# Fitting a nanobody to a helical surface

The surface this nanobody covers is mostly helix, with leucine, methionine and isoleucine side chains set among polar amides and serines. It belongs to GXZ13_02155, a nucleoid-associated protein from a Synergistaceae bacterium.

Target sequence: MKMDKLLKQAKILQEQMDKMQKELSQKIIIGEAGGGMVKIEMNGNGEALSVSISPEVVNSDDIEMLEDLVLAALKDAILKKEDISNKNINSISQNFGDLPNWI

Starting nanobody: QVQLVESGGGLVQPGGSLRLSCAASGFIFSAAIMNWYRQVPGQGLEWVTSITTGGTANYADSVKGRFTVSRDNPKSTVSLQMNSLKPEDTGVYYCMAVDLARKYRLHWGQGTQVTVSS

Folding the sequences together gives this model.
């Protein structure tokens, strides 16, 4: 019986993480650059959903500026996604010790 | 083949120090949030500390100021420096990874024993 308690607790933690993963897949994160002229949309699990580019930054004579803005917007989106993922997952991990010990 | 292998446990007197290490393989270590849990005798798992993908550490109140977690992504290791150890720190210490690249799949080590006794 010694391992049954630990296995049940680990399963509960895995179930909480599974629920979190599903909730994060429904959250929308917007990375921006150029004051919002380039926006990249992704969900909380890091799946890219869309790119929005203002026509004002589309200039065939300066494609490097557009490339820089897209990269900056992508980096902004990734940073926001990492922040949300880390905060939510740490909350679940940290609160695991508050679960009932009877199982 | 995912593996987490803890090492560095042992017997130490109150006030002493130990450094635990966890070697990881079989998953993208830099995309995992790493955790230390412990099982105190007669109790379930207790969260001790975590370190995010970006290196931010969080600690249980009972270990703040005494324990320091760190990670080395190139070597795929997470370490736990335990100072000013107390008898209540006795337990089996488990390394655990939350694998963000694999839909938050949890990976567990088999544990290393820490005994703090006079």
């Amino acid at each position: 019986m010694k391992m049954d308690k630990l296995l049940k607790q680990a399963k509960i933690l895995q179930e909480q993480m599974d629920k979190m993963q599903k909730e994060l897949s429904q959250k929308i994160i917007i990375g921006e650059a150029g004051g919002g002229m380039v926006k990249i949309e992704m969900n909380g699990n890091g799946e890219a959903l869309s790119v929005s580019i203002s026509p004002e930054v589309v200039n065939s004579d300066d494609i490097e500026m557009l490339e820089d803005l897209v990269l900056a917007a992508l980096k902004d989106a990734i940073l926001k996604k990492e922040d949300i993922s880390n905060k939510n997952i740490n909350s679940i991990s940290q609160n695991f010790g508050d679960l009932p010990n009877w199982i | 083949q995912v593996q987490l292998v803890e090492s560095g446990g042992g017997l130490v007197q109150p006030g002493g120090s130990l450094r635990l290490s966890c070697a990881a393989s079989g998953f993208i270590f830099s995309a995992a949030i790493m955790n230390w849990y412990r099982q105190v005798p007669g109790q379930g798992l207790e969260w001790v500390t975590s370190i995010t993908t970006g290196g931010t550490a969080n600690y249980a109140d009972s270990v703040k100021g005494r324990f320091t977690v760190s990670r080395d992504n190139p070597k795929s290791t997470v370490s736990l420096q335990m100072n000013s150890l107390k008898p209540e720190d006795t337990g089996v210490y488990y390394c655990m990874a939350v694998d963000l690249a694999r839909k938050y799949r949890l990976h567990w080590g088999q544990g290393t024993q820490v005994t703090v006794s006079s």

All structures and outcomes here are computed, and no affinity has been measured. Numbering is sequential along each chain, with no antibody scheme. Each variant mutates the baseline, the best nanobody so far, and is compared with it.

## 1. T53Y and L106Q

Thr53 in CDR2 hydrogen-bonds to target Asn86. Leu106 in CDR3 packs against target Leu13, Gln14 and Met17, and its backbone hydrogen-bonds to Gln14. In which direction do T53Y and L106Q push binding?

Prediction: Sharply downward. No reliable pose emerges. Glutamine puts a polar group on a greasy patch, though tyrosine's bulk could also be responsible.

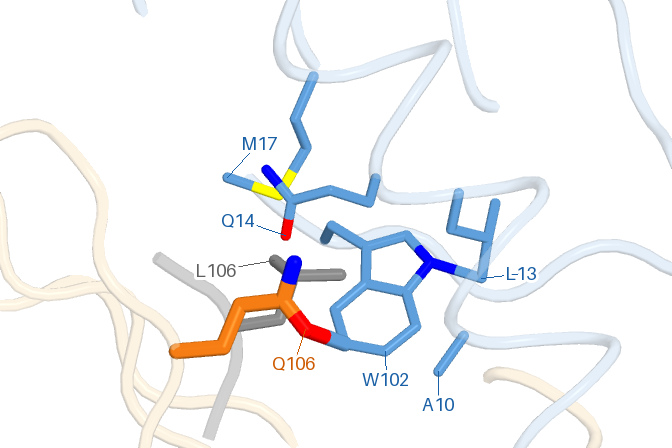
L106Q near target Leu13, Gln14 and Met17, with old side chains gray, new ones orange and target residues blue. Dashes in these pictures mark polar contacts in a single prediction; a bond that most other predictions lack is treated as absent in the text.

## 2. S50Q and L106S

Ser50 in CDR2 hydrogen-bonds to target Asn90, while Leu106 covers the Leu13 patch. Could S50Q and L106S weaken the interaction?

Prediction: Yes, they likely weaken it. The pose is uncertain. Serine offers little to pack with, and glutamine may be too long to replace Ser50.

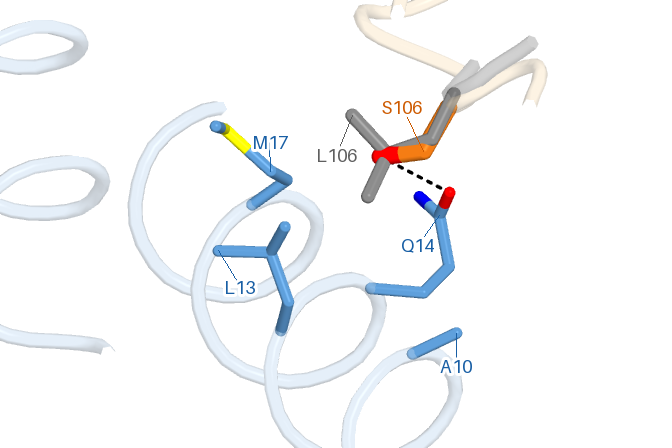
L106S beside target Leu13, Gln14 and Met17.

## 3. V98P, Y104D and L106R

In CDR3, Val98 packs on target Met17 and Ile89. Tyr104 lies against target Gln21, Leu24 and Ile89 and hydrogen-bonds to Gln14 and Asn45. Do V98P, Y104D and L106R reduce affinity?

Prediction: Yes, greatly. The model finds no convincing placement. Two packing residues become charged and proline constrains the loop, so any of the three could be responsible.

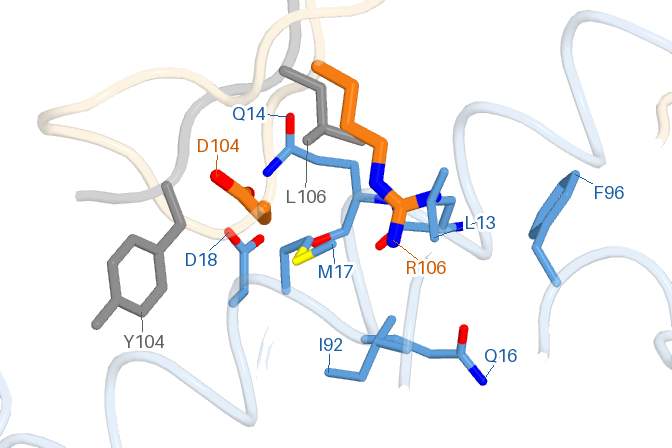
Y104D and L106R overlaid on the baseline pose, near target Leu13, Gln14 and Met17.

## 4. L106F

Here only Leu106, the residue against target Leu13 and Met17, changes. Which way does L106F move binding?

Prediction: Steeply downward. With no dependable pose, we can only infer that hydrophobicity is insufficient and that a rigid ring fits less well than branched leucine.

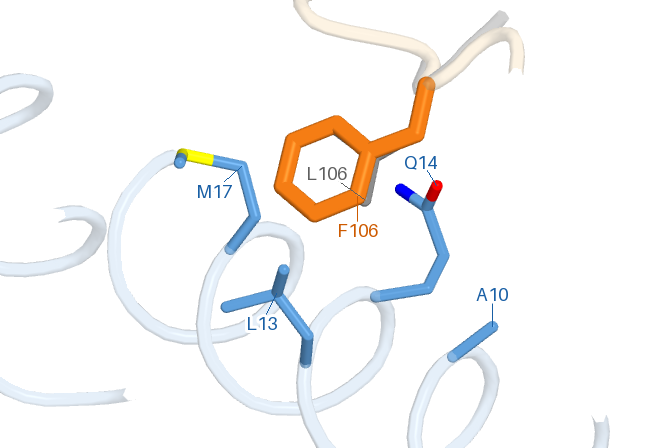
L106F with target Ala10, Leu13, Gln14 and Met17.

## 5. L106H

Leu106 also touches the target's polar Gln14. Could L106H weaken the interaction?

Prediction: Yes, probably by a lot. Docking is again unresolved. Histidine is both flat and polar, which likely suits this patch poorly.

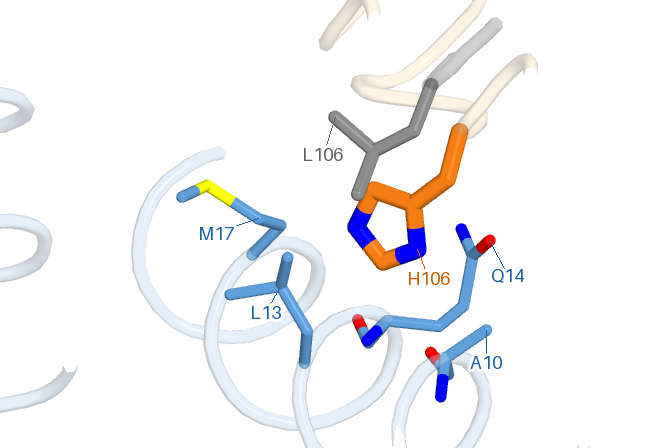
L106H facing target Leu13, Gln14 and Met17.

## 6. S50A

Alanine removes the hydroxyl of Ser50, which hydrogen-bonds to target Asn90. Does S50A reduce affinity?

Prediction: Yes, it reduces it. The pose becomes doubtful, perhaps because that bond helps position this baseline.

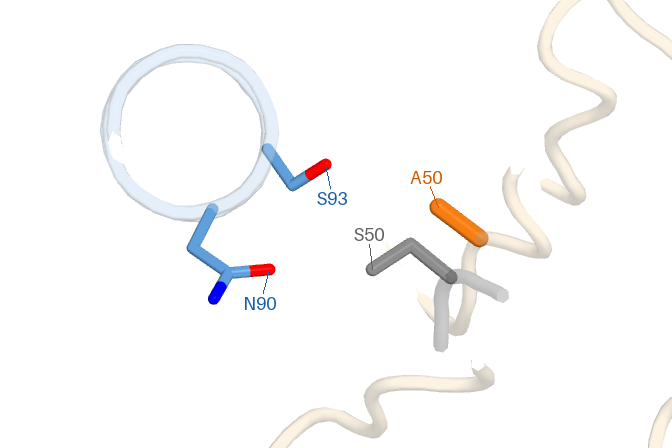
S50A near target Asn90 and Ser93.

## 7. I33W, T52R and L106S

Ile33 in CDR1 packs on target Asn86 and Ile89, Thr52 in CDR2 on Asn86, and Leu106 on the Leu13 patch. Where do I33W, T52R and L106S send binding?

Prediction: Far downward. No pose is trustworthy. Crowding around target Asn86 may compound the loss of leucine's packing.

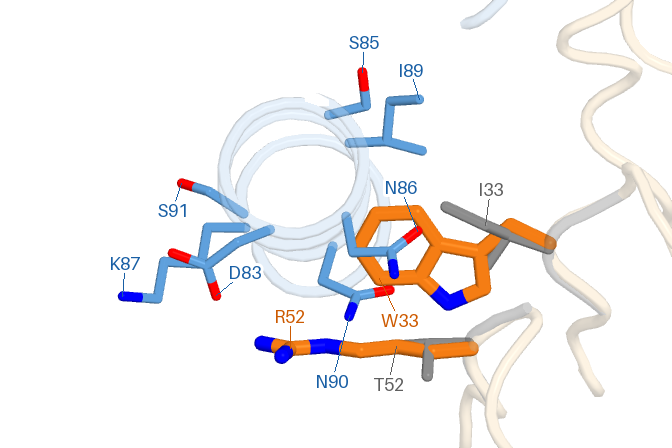
I33W and T52R overlaid on the baseline pose, near target Asn86, Ile89 and Asn90.

## 8. T52A

Thr52 rests against target Asn86. Could trimming it with T52A weaken the interaction?

Prediction: Unlikely; it should stay similar. Ala52 only grazes Asn86, suggesting that threonine's contact contributes little. The baseline keeps Thr52.

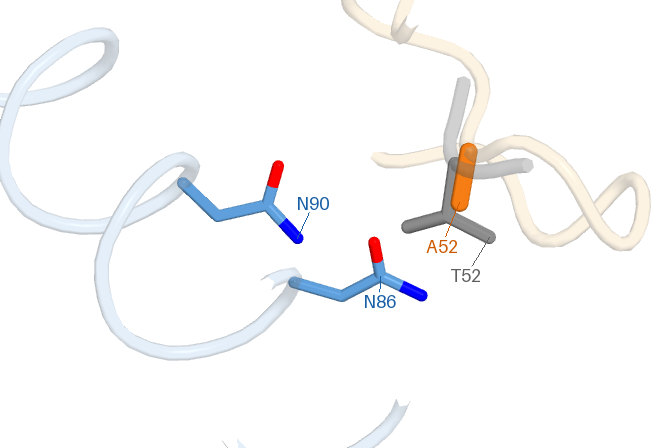
T52A beside target Asn86 and Asn90.

## 9. T52Y, T53R and V98F

Thr52 and Thr53 both meet target Asn86, and Val98 touches target Met17 and Ile89. Do T52Y, T53R and V98F reduce affinity?

Prediction: Yes, severely. The complex has no clear pose. Three larger side chains may overfill the interface, but their effects cannot be separated.

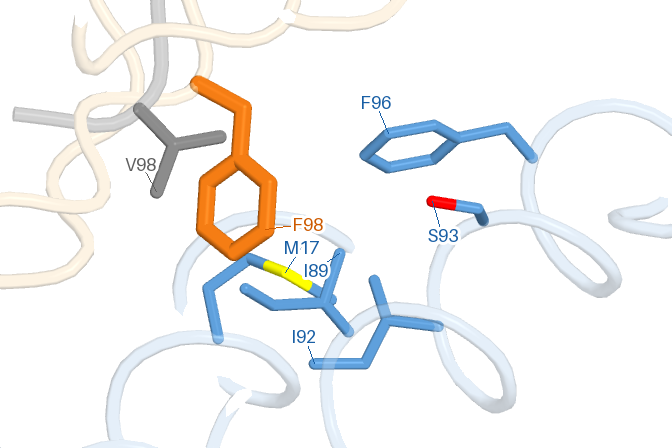
V98F among target Met17, Ile89, Ile92 and Phe96.

## 10. V98I

Val98 spans target Met17 and Ile89, and isoleucine adds one carbon. In which direction does V98I push binding?

Prediction: Upward, making this the new baseline. Ile98 packs on Met17 but not Ile89. Ile33 and Thr52 stop packing on target Asn86, and Ser50 loses its bond to Asn90, so that bond appears dispensable here. Isoleucine may fit more snugly, but the contacts do not explain the gain.

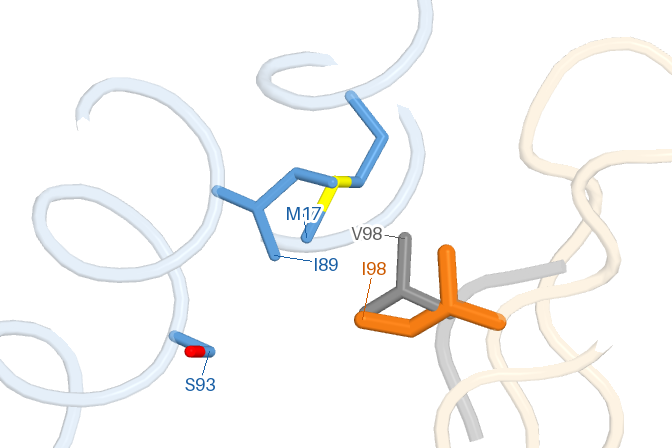
V98I with target Met17, Ile89 and Ser93.

## 11. G54R and L100I

Gly54 in CDR2 has no consistent target contact, and Leu100 in CDR3 just brushes target Ile89. Could G54R and L100I weaken the interaction?

Prediction: Unlikely; they should strengthen it, and both join the baseline. Arg54 packs on target Leu79 and forms a salt bridge with Glu82, while Ile100 makes no lasting contact. Ile98 now reaches target Ile89 and Tyr104's backbone bonds to Gln14, although Ile33 loses its Ile89 packing and Tyr37 its bond to target Ser93. Arginine's greasy stem and charged tip plausibly help, but neither mutation is tested alone.

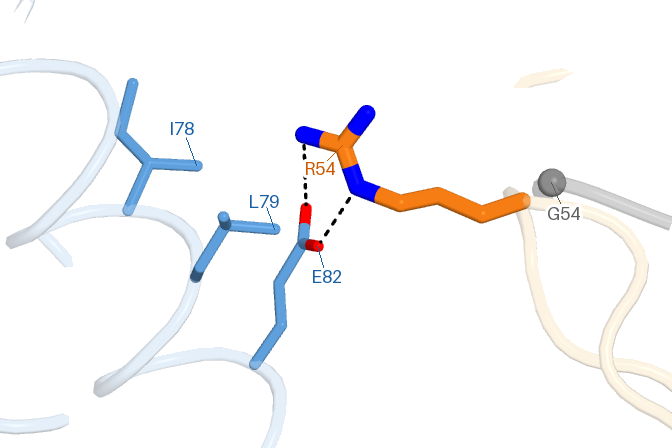
G54R near target Ile78, Leu79 and Glu82.

## 12. T53R

Thr53 now makes only glancing contact with target Glu82. Does T53R reduce affinity?

Prediction: Yes, it reduces it, even though Arg53 forms a salt bridge with Glu82. That contact cannot explain the drop, and a new charge pair evidently guarantees nothing.

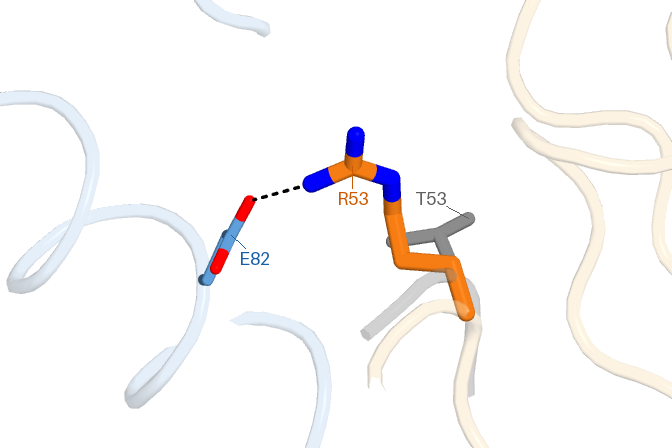
T53R next to target Glu82.

## 13. R54L and Y104K

Arg54 engages target Leu79 and Glu82. Tyr104 now packs on target Met20, Gln21 and Ile89. Which way do R54L and Y104K move binding?

Prediction: Strongly downward. No credible pose remains. Losing the salt bridge, the aromatic packing or both could account for it.

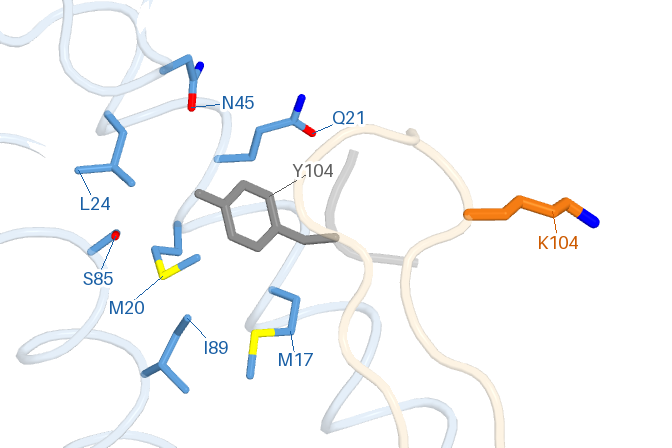
Y104K overlaid on the baseline pose, near target Met20, Gln21 and Ile89.

## 14. M96F

Met96, at the base of CDR3, hardly reaches target Leu13. Could M96F weaken the interaction?

Prediction: Yes, likely a great deal. The new ring packs on Leu13, and Ile33 and Tyr37 recover their lost contacts. However, Ile98 loses its packing on target Ile89, Leu106 on Met17 and Trp108 on Leu13. The ring may wedge its neighbors away from the target.

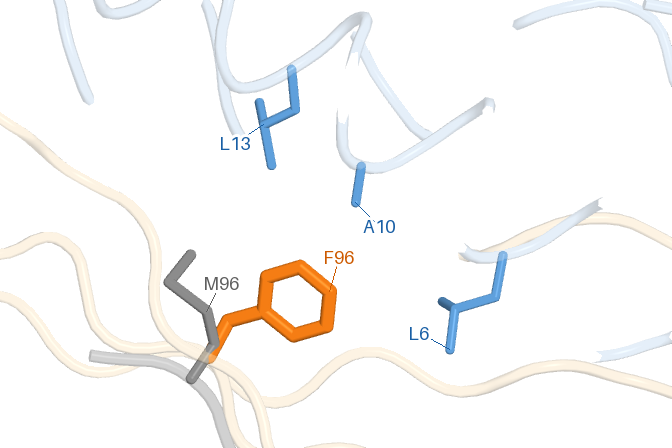
M96F with target Leu6, Ala10 and Leu13.

## 15. T52H and I98L

Thr52 skims target Asn86, and Ile98 packs on target Ile89. Do T52H and I98L reduce affinity?

Prediction: Yes, substantially. The pose is poorly defined. Leucine branches farther from the backbone than isoleucine and may fit differently, or histidine may be too bulky.

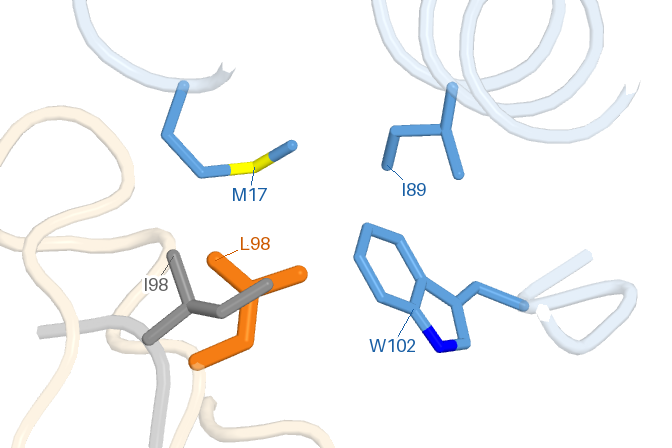
I98L near target Met17 and Ile89.

## 16. K103N

Lys103 in CDR3 lies against target Gln21. In which direction does K103N push binding?

Prediction: Downward. Asn103 keeps the packing and adds a hydrogen bond to Gln21, so the contacts leave the decline unexplained. Lysine's length or charge may matter.

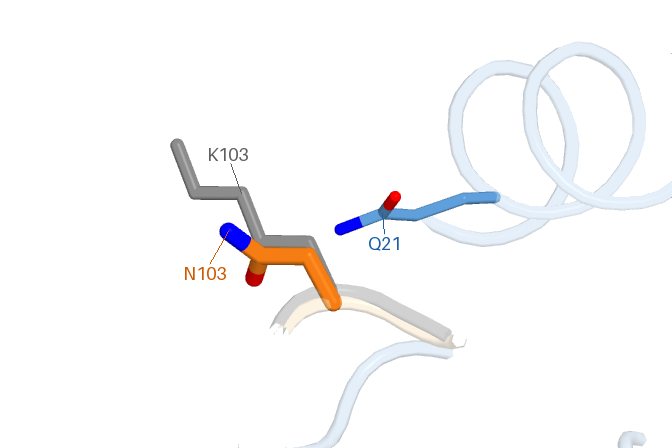
K103N beside target Gln21.

## 17. I33T, T53R and N58W

All three original residues make marginal contacts: Ile33 with target Asn86 and Ile89, Thr53 with Glu82, and Asn58 in CDR2 with Asn90. Could I33T, T53R and N58W weaken the interaction?

Prediction: Unlikely; they should strengthen it, and all three are kept. Trp58 packs on target Asn86 and Asn90, Arg53 pairs with Glu82, and Tyr104 gains a hydrogen bond to target Ser85. Thr33 stays marginal. Since T53R alone lowers predicted binding, its companions seem to offset or change its effect. Tryptophan's broad face is a plausible contributor, though it is never isolated.

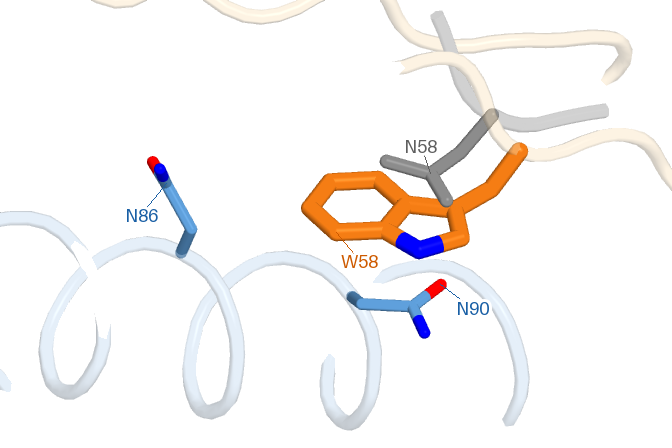
N58W against target Asn86 and Asn90.

## What this target wants

The best design is variant 17, carrying I33T, T53R, G54R, N58W, V98I and L100I. It has a confidently modeled interface and is predicted to bind far better than the start.

Final nanobody: QVQLVESGGGLVQPGGSLRLSCAASGFIFSAATMNWYRQVPGQGLEWVTSITRRGTAWYADSVKGRFTVSRDNPKSTVSLQMNSLKPEDTGVYYCMAIDIARKYRLHWGQGTQVTVSS

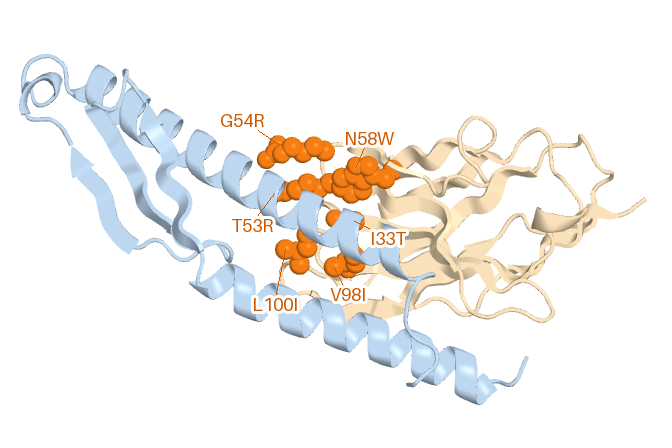
The final complex, with the target pale blue, the nanobody pale orange and side chains changed from the start as orange spheres.

The predictions favor closely fitted aliphatic side chains in CDR3: leucine at 106 against target Leu13 and Met17, and isoleucine at 98 against Met17 and Ile89. They also favor keeping Met96 and Lys103. Tyr104 supplies aromatic packing and hydrogen bonds, though it is only ever mutated alongside other residues.

In CDR2, the favored combination has arginines at 53 and 54 facing target Glu82, and tryptophan at 58 covering Asn86 and Asn90. Position 52 tolerates alanine, while alanine at 50 lowers predicted binding in the starting design. Framework residues Tyr37, Gln39, Leu45, Trp47 and Trp108, all untested, cover the stretches around target Leu6, Leu13 and Phe96.

The predictions argue against rings at 106, phenylalanine at 96 and Arg53 added alone. With less certainty, they disfavor polar residues at 106, charges at 104 and bulk at 52. An added contact seems to pay off only when the surrounding fit supports it.